# Design review: a nanobody against an actinomycete thioredoxin family protein

The site on this thioredoxin family protein from Actinomycetes posed a mixed chemical problem. Its centre was an alanine-rich helix face with little to grip, bordered by charged and polar side chains. A nanobody had to cover a shallow nonpolar surface while accommodating its polar rim.

Target sequence: MQQQTLRDLGVDPGSRVTLLQFSSAFCAPCRATRRVLAGVAAMVDGVEHLEVDAESHLDAVRALDVTGTPTTLIVAGGEVVQRAGGVPTRAQVLAAVAKTLESA

Starting nanobody: QVQLQESGGGLVQPGGSLRLSCAASGDISSIKIVGWYRQAPGHQRELVAVKLDDGYIIYTESVKGRFTISRDNARKMVYLQMNSLKPEDTAVYYCNADDVPDSWGSDDEDDYWGQGTQVTVSS

Structure prediction before any mutation:
């Protein structure tokens, strides 16, 4: 179930870690989150950033239990291994990516 | 308040070695992440290596096996040992220390950067 939902959203099975961001329109915190997540993805090999509009993907929002925006799901191995709401810092994202890579 | 100062950059031949040092003005023992980043002209700043306080290390793929990050809290130092240097390693190298906030959405991040040290690997 989750694996198919993640594939349908465009999560790349070749990525070691996907930073899956759910956003909504007119959302300054979502723009701030985009900048941070995209920055980390650009800096770390094997990490991708994928941003999904929550309002046009309500089935995925329900299937993945996304309760607000911005929400970031950390995906590895076709599974959500961590989730957080709110605007992260670069260091918070790096720490989460490191934990995910260590476990793989 | 922490200030970081890099040293050890310079001009080196391909295949050579350099050790970068980063001196902190204050105690860094509680800092969650220390790291080295680099920026070549016309490129975005990229991660080279980061070391978490639990000892876990991430290297960018292009430097694995050649570069080693280390940390000496007693001396307030972060190091980057660079071996087997290549022309593509030419960049300004920046030391970073970051006291990771407890939860996402916090505004109390302490993010410290040095001024940078130039590393040039000539062909």
């Amino acid at each position: 179930m989750q694996q198919q939902t993640l594939r349908d959203l465009g999560v790349d099975p070749g990525s070691r870690v996907t930073l899956l961001q759910f956003s909504s329109a007119f959302c300054a915190p979502c723009r701030a989150t985009r900048r941070v997540l995209a920055g980390v993805a650009a800096m770390v090999d094997g990490v991708e950033h994928l941003e999904v509009d929550a309002e046009s993907h309500l089935d995925a929002v329900r299937a993945l239990d996304v309760t607000g925006t911005p929400t970031t799901l950390i995906v590895a191995g076709g599974e959500v291994v961590q989730r957080a709401g709110g605007v992260p810092t670069r260091a918070q994202v790096l720490a989460a990516v490191a934990k995910t890579l260590e476990s793989a | 308040q922490v200030q970081l100062q890099e040293s050890g950059g310079g001009l080196v031949q391909p295949g050579g070695s350099l050790r970068l040092s980063c001196a902190a003005s204050g105690d860094i023992s509680s800092i969650k992440i220390v790291g080295w980043y680099r920026q070549a002209p016309g490129h975005q700043r990229e991660l080279v290596a980061v070391k978490l306080d639990d000892g876990y290390i991430i290297y960018t793929e292009s430097v694995k096996g050649r570069f080693t990050i280390s940390r000496d809290n007693a001396r307030k130092m972060v190091y980057l040992q660079m071996n087997s240097l290549k022309p593509e390693d030419t960049a300004v190298y920046y030391c970073n220390a970051d006291d990771v906030p407890d939860s996402w959405g916090s505004d109390d991040e302490d993010d410290y950067w040095g001024q940078g040290t130039q590393v040039t690997v000539s062909s």

All structures and binding effects described here were predicted by computation, and none was measured. Residues are numbered sequentially along each chain, without an antibody numbering scheme. Every mutation was in the binder, and each candidate was built on and compared with the current lead, initially the starting nanobody.

## Asn96Leu

Asn96, at the base of CDR3, only grazed the target's Arg90. My read on replacing it with leucine was a probable large loss in predicted affinity. The candidate had no reliable docked pose and was dropped. Removing a polar group beside the arginine may have been costly, but there were no new contacts to test that idea against.

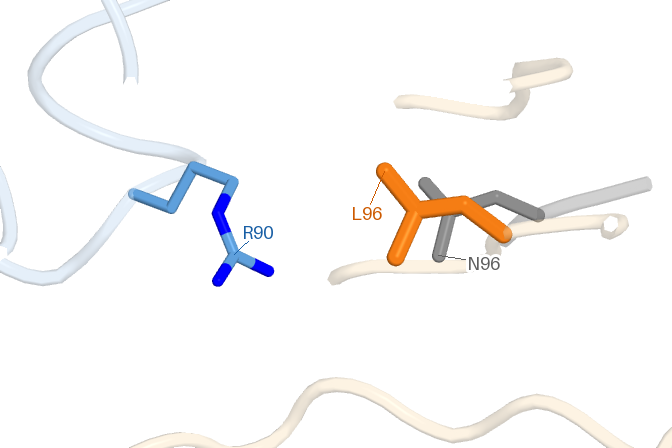
Asn96Leu beside target Arg90, with the old side chain in gray, the new one in orange and the target in blue. Each close-up shows one of several predicted models, with close polar atoms joined by dashes; the discussion ignores those that don't recur across predictions.

## Ile33Asn and Asp98Asn

Ile33 in CDR1 rested on the target's Ala91 and Ala95, while Asp98 in CDR3 formed a salt bridge with target Arg90 and also lay against Ala91. The double asparagine mutant was expected to bind less avidly than the current lead and was set aside. Asn33 only brushed Ala95, and Asn98 kept the Ala91 contact without the salt bridge. Lost nonpolar packing and lost charge pairing were both plausible causes.

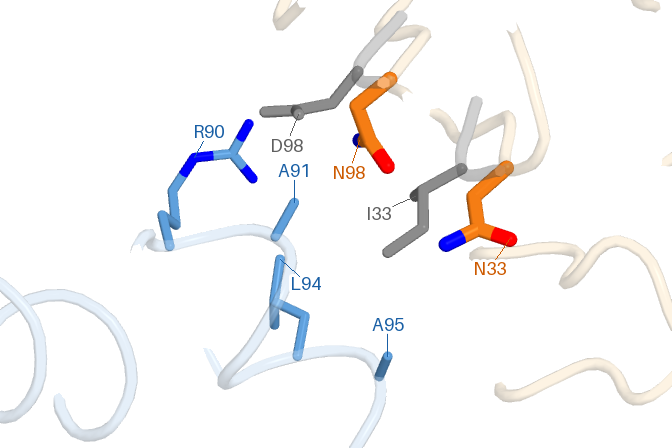
Ile33Asn and Asp98Asn with target Arg90, Ala91, Leu94 and Ala95.

## Ile33Val

This candidate shortened Ile33, which spanned the target's Ala91 and Ala95, by one carbon. Computationally, it bound unfavorably compared with the current lead, which stayed in place. Val33 reached only Ala91, and the binder's framework Leu47 lost contact with target Leu94. Alanines protrude so little that the binder probably had to supply the reach, and valine fell short.

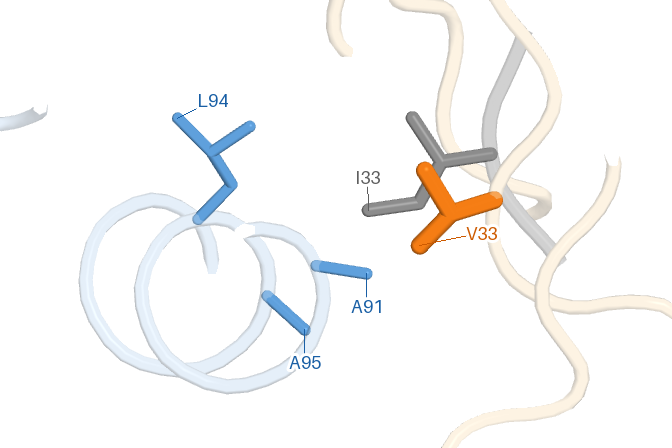
Ile33Val with target Ala91, Leu94 and Ala95.

## Asp99Thr and Ser103Lys

In CDR3, Asp99 had no lasting contact with the target, and Ser103 hydrogen-bonded through its backbone to target Gln92. The variant behaved as an improved binder in the predictions and became the current lead. Thr99 lightly touched target Ala91, and Lys103 preserved the backbone bond. These contacts hardly explained the gain. Both mutations made a very acidic loop less negative, which may have helped, but neither was tested alone.

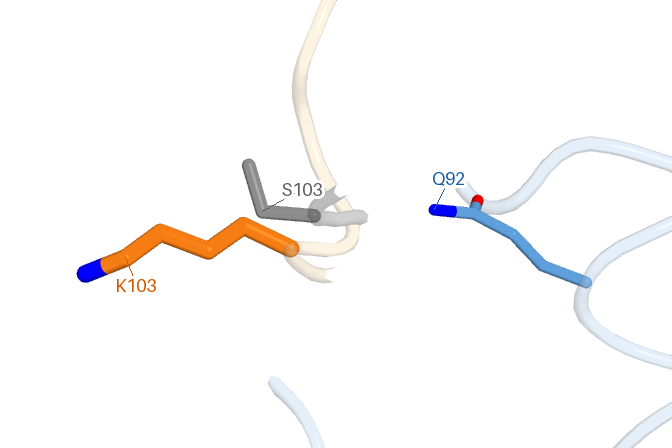
Ser103Lys beside target Gln92.

## Asp98Tyr and Trp104Thr

Asp98 paired with the target's Arg90 and touched Ala91. Trp104, further along CDR3, lay across target Thr72, Ala84, Pro88, Gln92 and Val93. For this binder, the two mutations were predicted to hinder binding severely. No dependable pose emerged, and the candidate was discarded. It had given up both a charge partner and a broad aromatic surface that threonine could hardly replace, so the damage could not be assigned to either alone.

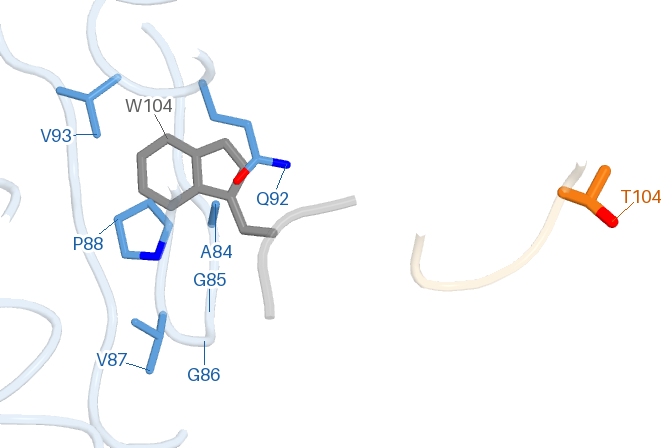
Trp104Thr, with the variant laid onto the earlier design's pose, near target Ala84, Pro88, Gln92 and Val93.

## Asp102Thr and Lys103Val

The binder's Asp102 skimmed target Gln92, to which Lys103 made its backbone hydrogen bond. My read on this CDR3 pair was probably no real difference in predicted affinity, and the current lead was retained. Thr102 and Val103 reproduced the old contacts. Elsewhere, the binder's Glu109 gained a hydrogen bond to target Thr89, while its Pro101 stopped packing against Gln92. Position 103 seemed tolerant because its bond came from the main chain, which serine, lysine and valine all share.

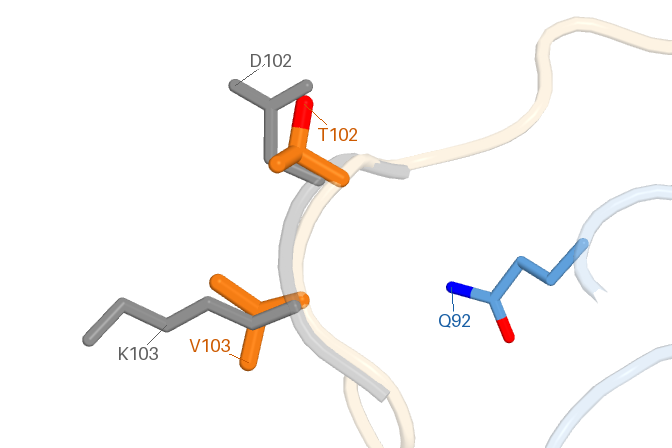
Asp102Thr and Lys103Val beside target Gln92.

## Asp111Ser

Asp111, late in CDR3, shared the target's Arg90 with Asp98, forming its own salt bridge. The Asp111Ser mutant was expected to bind more avidly than the current lead and replaced it. Ser111 only just reached Arg90. The binder's Glu61 also came away from target Asp45, and its Lys64 no longer sat close to the like-charged target Arg16. An extra carboxylate at the arginine may have cost more in desolvation and repulsion than it returned, although the relief of those distant like-charge pairs could also have contributed.

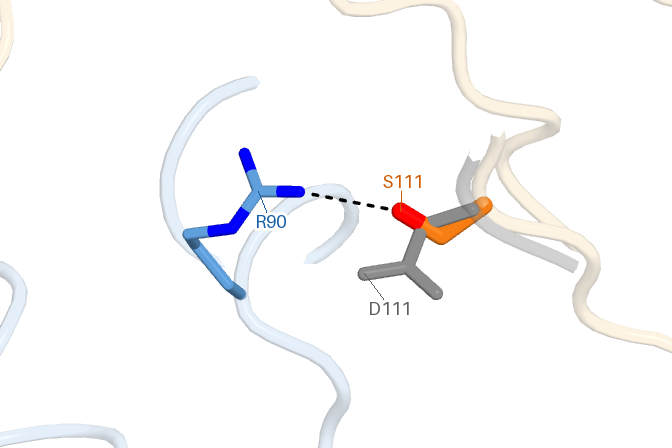
Asp111Ser beside target Arg90.

## Leu52Lys and Asp102Asn

Leu52 in CDR2 covered the target's Ala95 and Ala98, whereas the binder's Asp102 made only glancing contact with target Gln92. Computationally, the candidate bound very unfavorably compared with the current lead and was rejected. It could not be placed on the target with confidence. Lysine was the likelier culprit, since it brought a charge to a nonpolar patch near target Lys99, and position 102 had already tolerated threonine in another pair. Neither mutation was isolated, however.

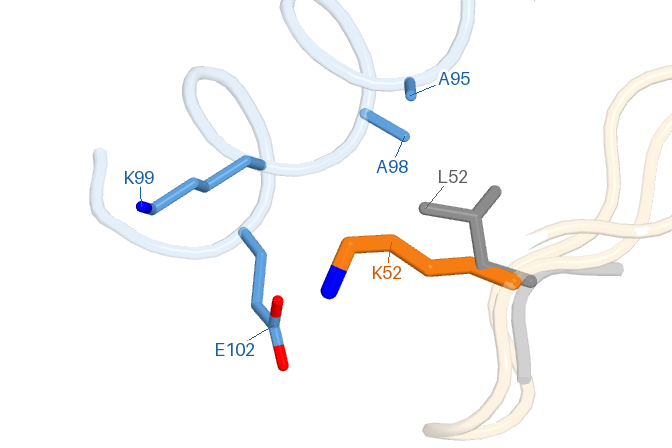
Leu52Lys with target Ala95, Ala98, Lys99 and Glu102.

## Asp98Thr

Here Asp98, with its salt bridge to target Arg90 and its contact with Ala91, was changed alone. The variant behaved as a badly compromised binder in the model and was not kept. Thr98 scarcely met Ala91 and made no salt bridge. The binder's Ile33, Leu47 and Tyr56 also lost their packing against target Ala95, Leu94 and Glu102, respectively. Losses so widespread suggested that Asp98 helped hold the whole nanobody in register along the helix.

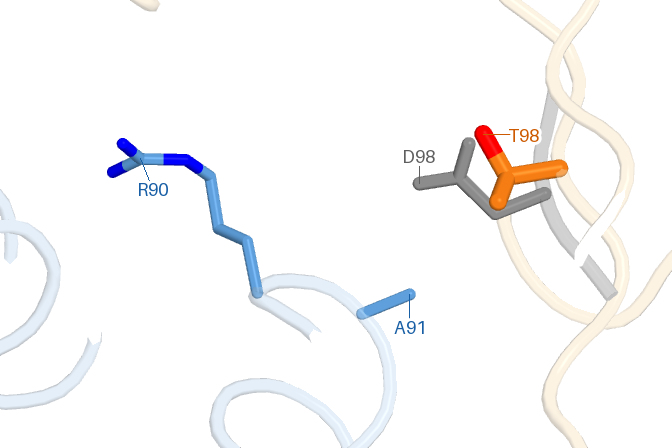
Asp98Thr with target Arg90 and Ala91.

## Asp54Ser

Asp54 in CDR2 sat close to the target's Glu102, another carboxylate. For this binder, serine at that position was predicted to help binding, and the candidate became the current lead. Ser54 touched Glu102 only lightly. The gain most likely came from removing repulsion while leaving a small polar group suited to the edge of the site.

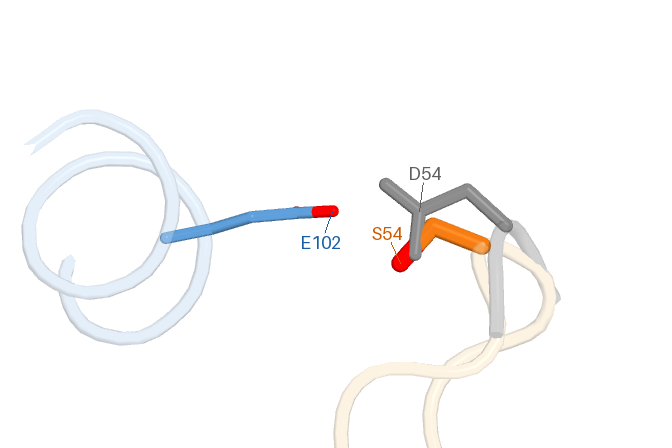
Asp54Ser beside target Glu102.

## Leu52Ile

Leu52, lying over the target's Ala95 and Ala98, was exchanged for its beta-branched isomer. My read was probably no real change in predicted affinity, so the current lead stood. Ile52 kept only the Ala98 contact, and the binder's framework Tyr37 stopped packing against target Arg90. Similar size and hydrophobicity apparently sufficed despite the altered fit.

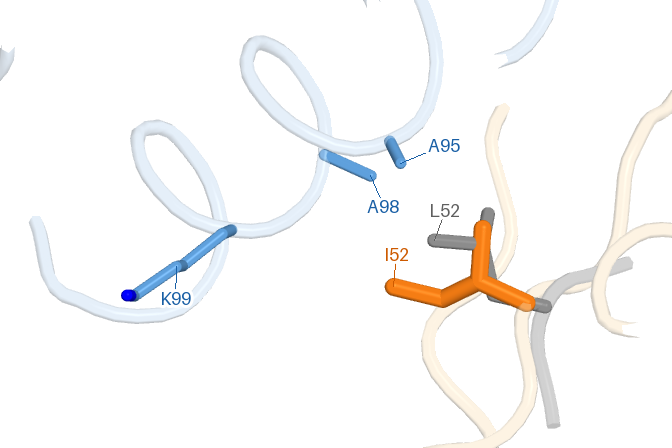
Leu52Ile with target Ala95, Ala98 and Lys99.

## Pro101Asn and Gly105Val

In CDR3, Pro101 packed against target Gln92 and hydrogen-bonded to it through the backbone, while Gly105 made a main-chain hydrogen bond with the backbone of target Val87. The double mutant was expected to bind far less avidly than the current lead and was dropped. Both new residues merely grazed Gln92, those hydrogen bonds were gone, and the binder's Trp113 left target Arg90. Proline restricts a backbone and glycine permits unusual turns, so either mutation could have distorted the loop around Trp104.

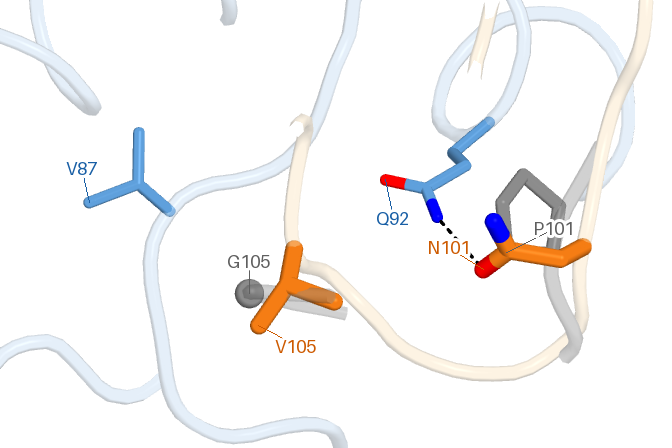
Pro101Asn and Gly105Val with target Val87 and Gln92.

## Ile33Leu

Ile33 still rested on the target's Ala91 and Ala95 when it was changed to leucine. Computationally, this candidate bound comparably to the current lead and was not adopted. Leu33 extended to target Leu94 as well as both alanines, but touched each only lightly. Broader coverage seemed to be offset by looser packing.

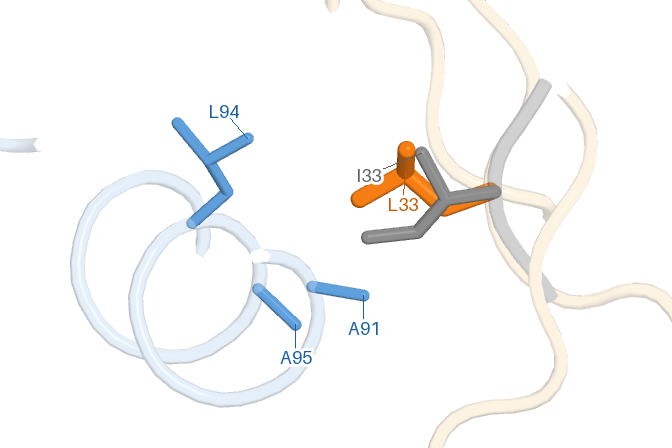
Ile33Leu with target Ala91, Leu94 and Ala95.

## Asn96Trp

In the current lead, Asn96 was hydrogen-bonded to the target's Arg90. The tryptophan variant behaved as a compromised binder in the predictions and was set aside. Trp96 packed against target Ala91, and the binder's Glu109 gained a hydrogen bond to target Thr89. However, the Asp98 salt bridge and Trp113 packing at Arg90 disappeared, as did the contact of Leu47 with target Leu94. Together with the leucine result, this suggested that the arginine's surroundings needed a compact polar residue here.

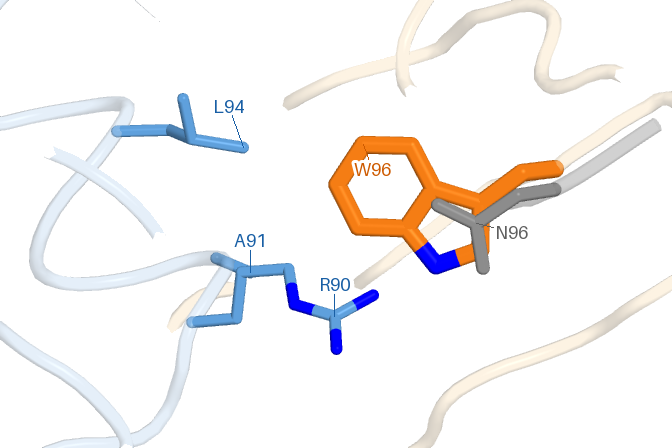
Asn96Trp with target Arg90, Ala91 and Leu94.

## Tyr56His and Asp98His

Tyr56 in CDR2 lay against the target's Ala98, Leu101 and Glu102, and the binder's Asp98 engaged target Arg90 and Ala91. For this binder, the two histidines were predicted to hinder binding greatly, and neither was carried forward. His56 no longer reached Leu101, and His98 touched Ala91 without a salt bridge. The binder's Leu47 and Trp113 lost their packing on target Leu94 and Arg90, and its Lys64 again approached target Arg16. Since Asp98Thr alone had been so damaging, the cost of His56 remained unknown.

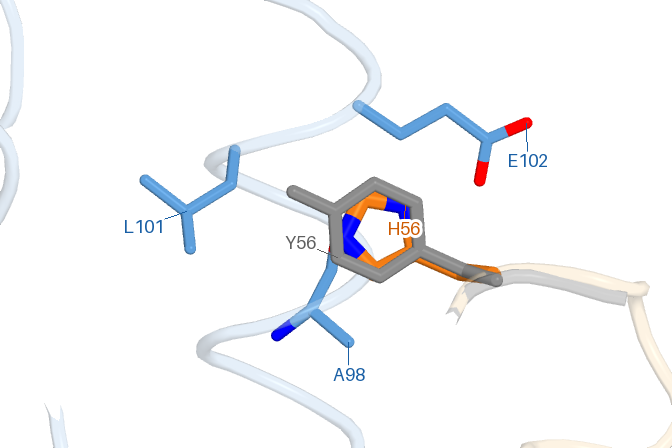
Tyr56His with target Ala98, Leu101 and Glu102.

## Asp98Arg

This mutation reversed the charge of Asp98, which paired with target Arg90 and leaned on Ala91. My read was a probable large loss in predicted affinity, leaving the current lead unchanged. Arg98 made only faint contact with Ala91. The binder's Tyr37 lost its hydrogen bond and packing with Arg90, and Leu47 left target Leu94, although Tyr56 picked up target Val44. Repulsion may have added to the harm, but the missing carboxylate was the feature common to every substitution here.

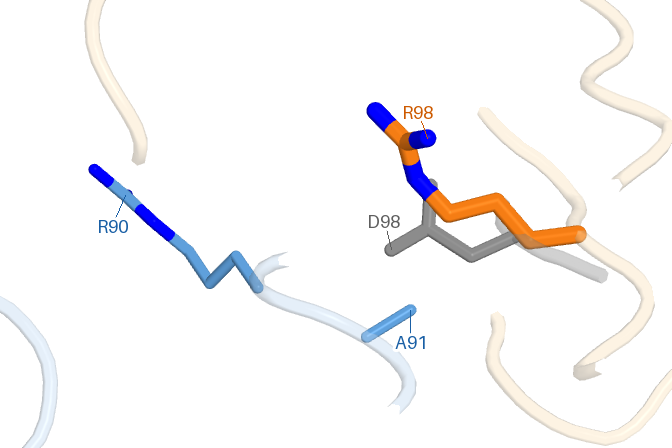
Asp98Arg with target Arg90 and Ala91.

## Ile33Leu and Leu52Ile

Ile33 covered the target's Ala91 and Ala95, and Leu52 covered its Ala95 and Ala98. The mutant combining both isomer swaps was expected to bind more avidly than the current lead and took its place. Leu33 now packed properly against Ala91, Leu94 and Ala95, and Ile52 held both Ala95 and Ala98. The binder's Ile58 gained target Leu101, while Leu47 gave up Leu94. Each mutation had been neutral alone, so the two side chains probably fitted each other better around Ala95.

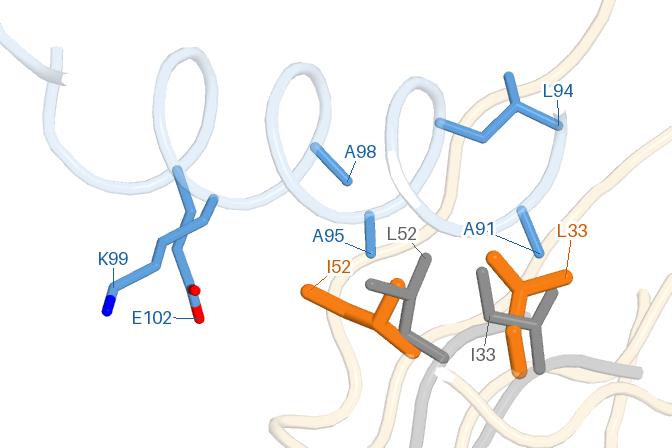
Ile33Leu and Leu52Ile with target Ala91, Leu94, Ala95 and Ala98.

## The resulting design

That candidate was the best overall, carrying Ile33Leu, Leu52Ile, Asp54Ser, Asp99Thr, Ser103Lys and Asp111Ser. It was predicted to bind far better than the starting nanobody, with a confidently modelled interface in which Ser54 and Ser111 hydrogen-bonded to target Glu102 and Arg90, respectively.

Final nanobody: QVQLQESGGGLVQPGGSLRLSCAASGDISSIKLVGWYRQAPGHQRELVAVKIDSGYIIYTESVKGRFTISRDNARKMVYLQMNSLKPEDTAVYYCNADTVPDKWGSDDEDSYWGQGTQVTVSS

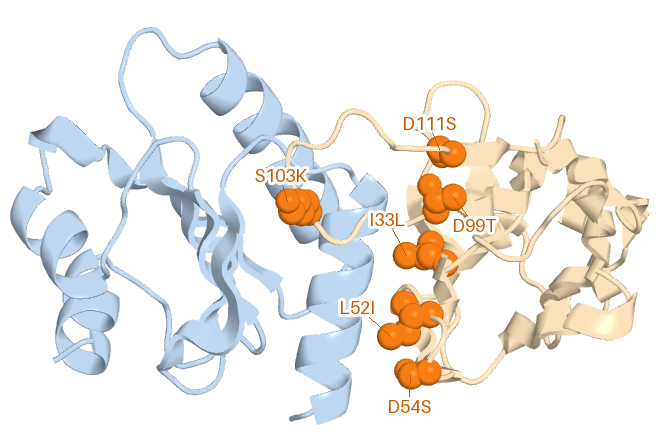
The final complex, with the target in pale blue, the binder in pale orange and the side chains that differ from the start as orange spheres.

## What the predictions favored

At the target's Arg90, the predictions favored a carboxylate from the binder's Asp98, supported by neutral polar groups from Tyr37, Asn96 and Ser111. Every candidate that replaced Asp98 or put a hydrophobic residue at position 96 fared worse, whereas the salt bridge from position 111 was better given up.

Along the target's Ala91, Leu94, Ala95 and Ala98, they favored aliphatic side chains with enough reach, best as Leu33 and Ile52 together, with Tyr56 and Ile58 extending the cover to target Leu101. Shortening position 33 was disfavored, as were the paired mutations that put polar or charged groups at 33 or 52. Opposite target Glu102, serine was preferred to an acid at position 54.

Around the target's Val87, Pro88 and Gln92, the evidence came from paired mutations and favored preserving the binder's Pro101, Trp104 and Gly105, which supplied aromatic packing and backbone hydrogen bonds. Positions 102 and 103 appeared more forgiving. Overall, the predictions favored close nonpolar coverage of the helix, an intact CDR3 shape and a well-placed acid at Arg90, without additional acids at positions 54 and 111.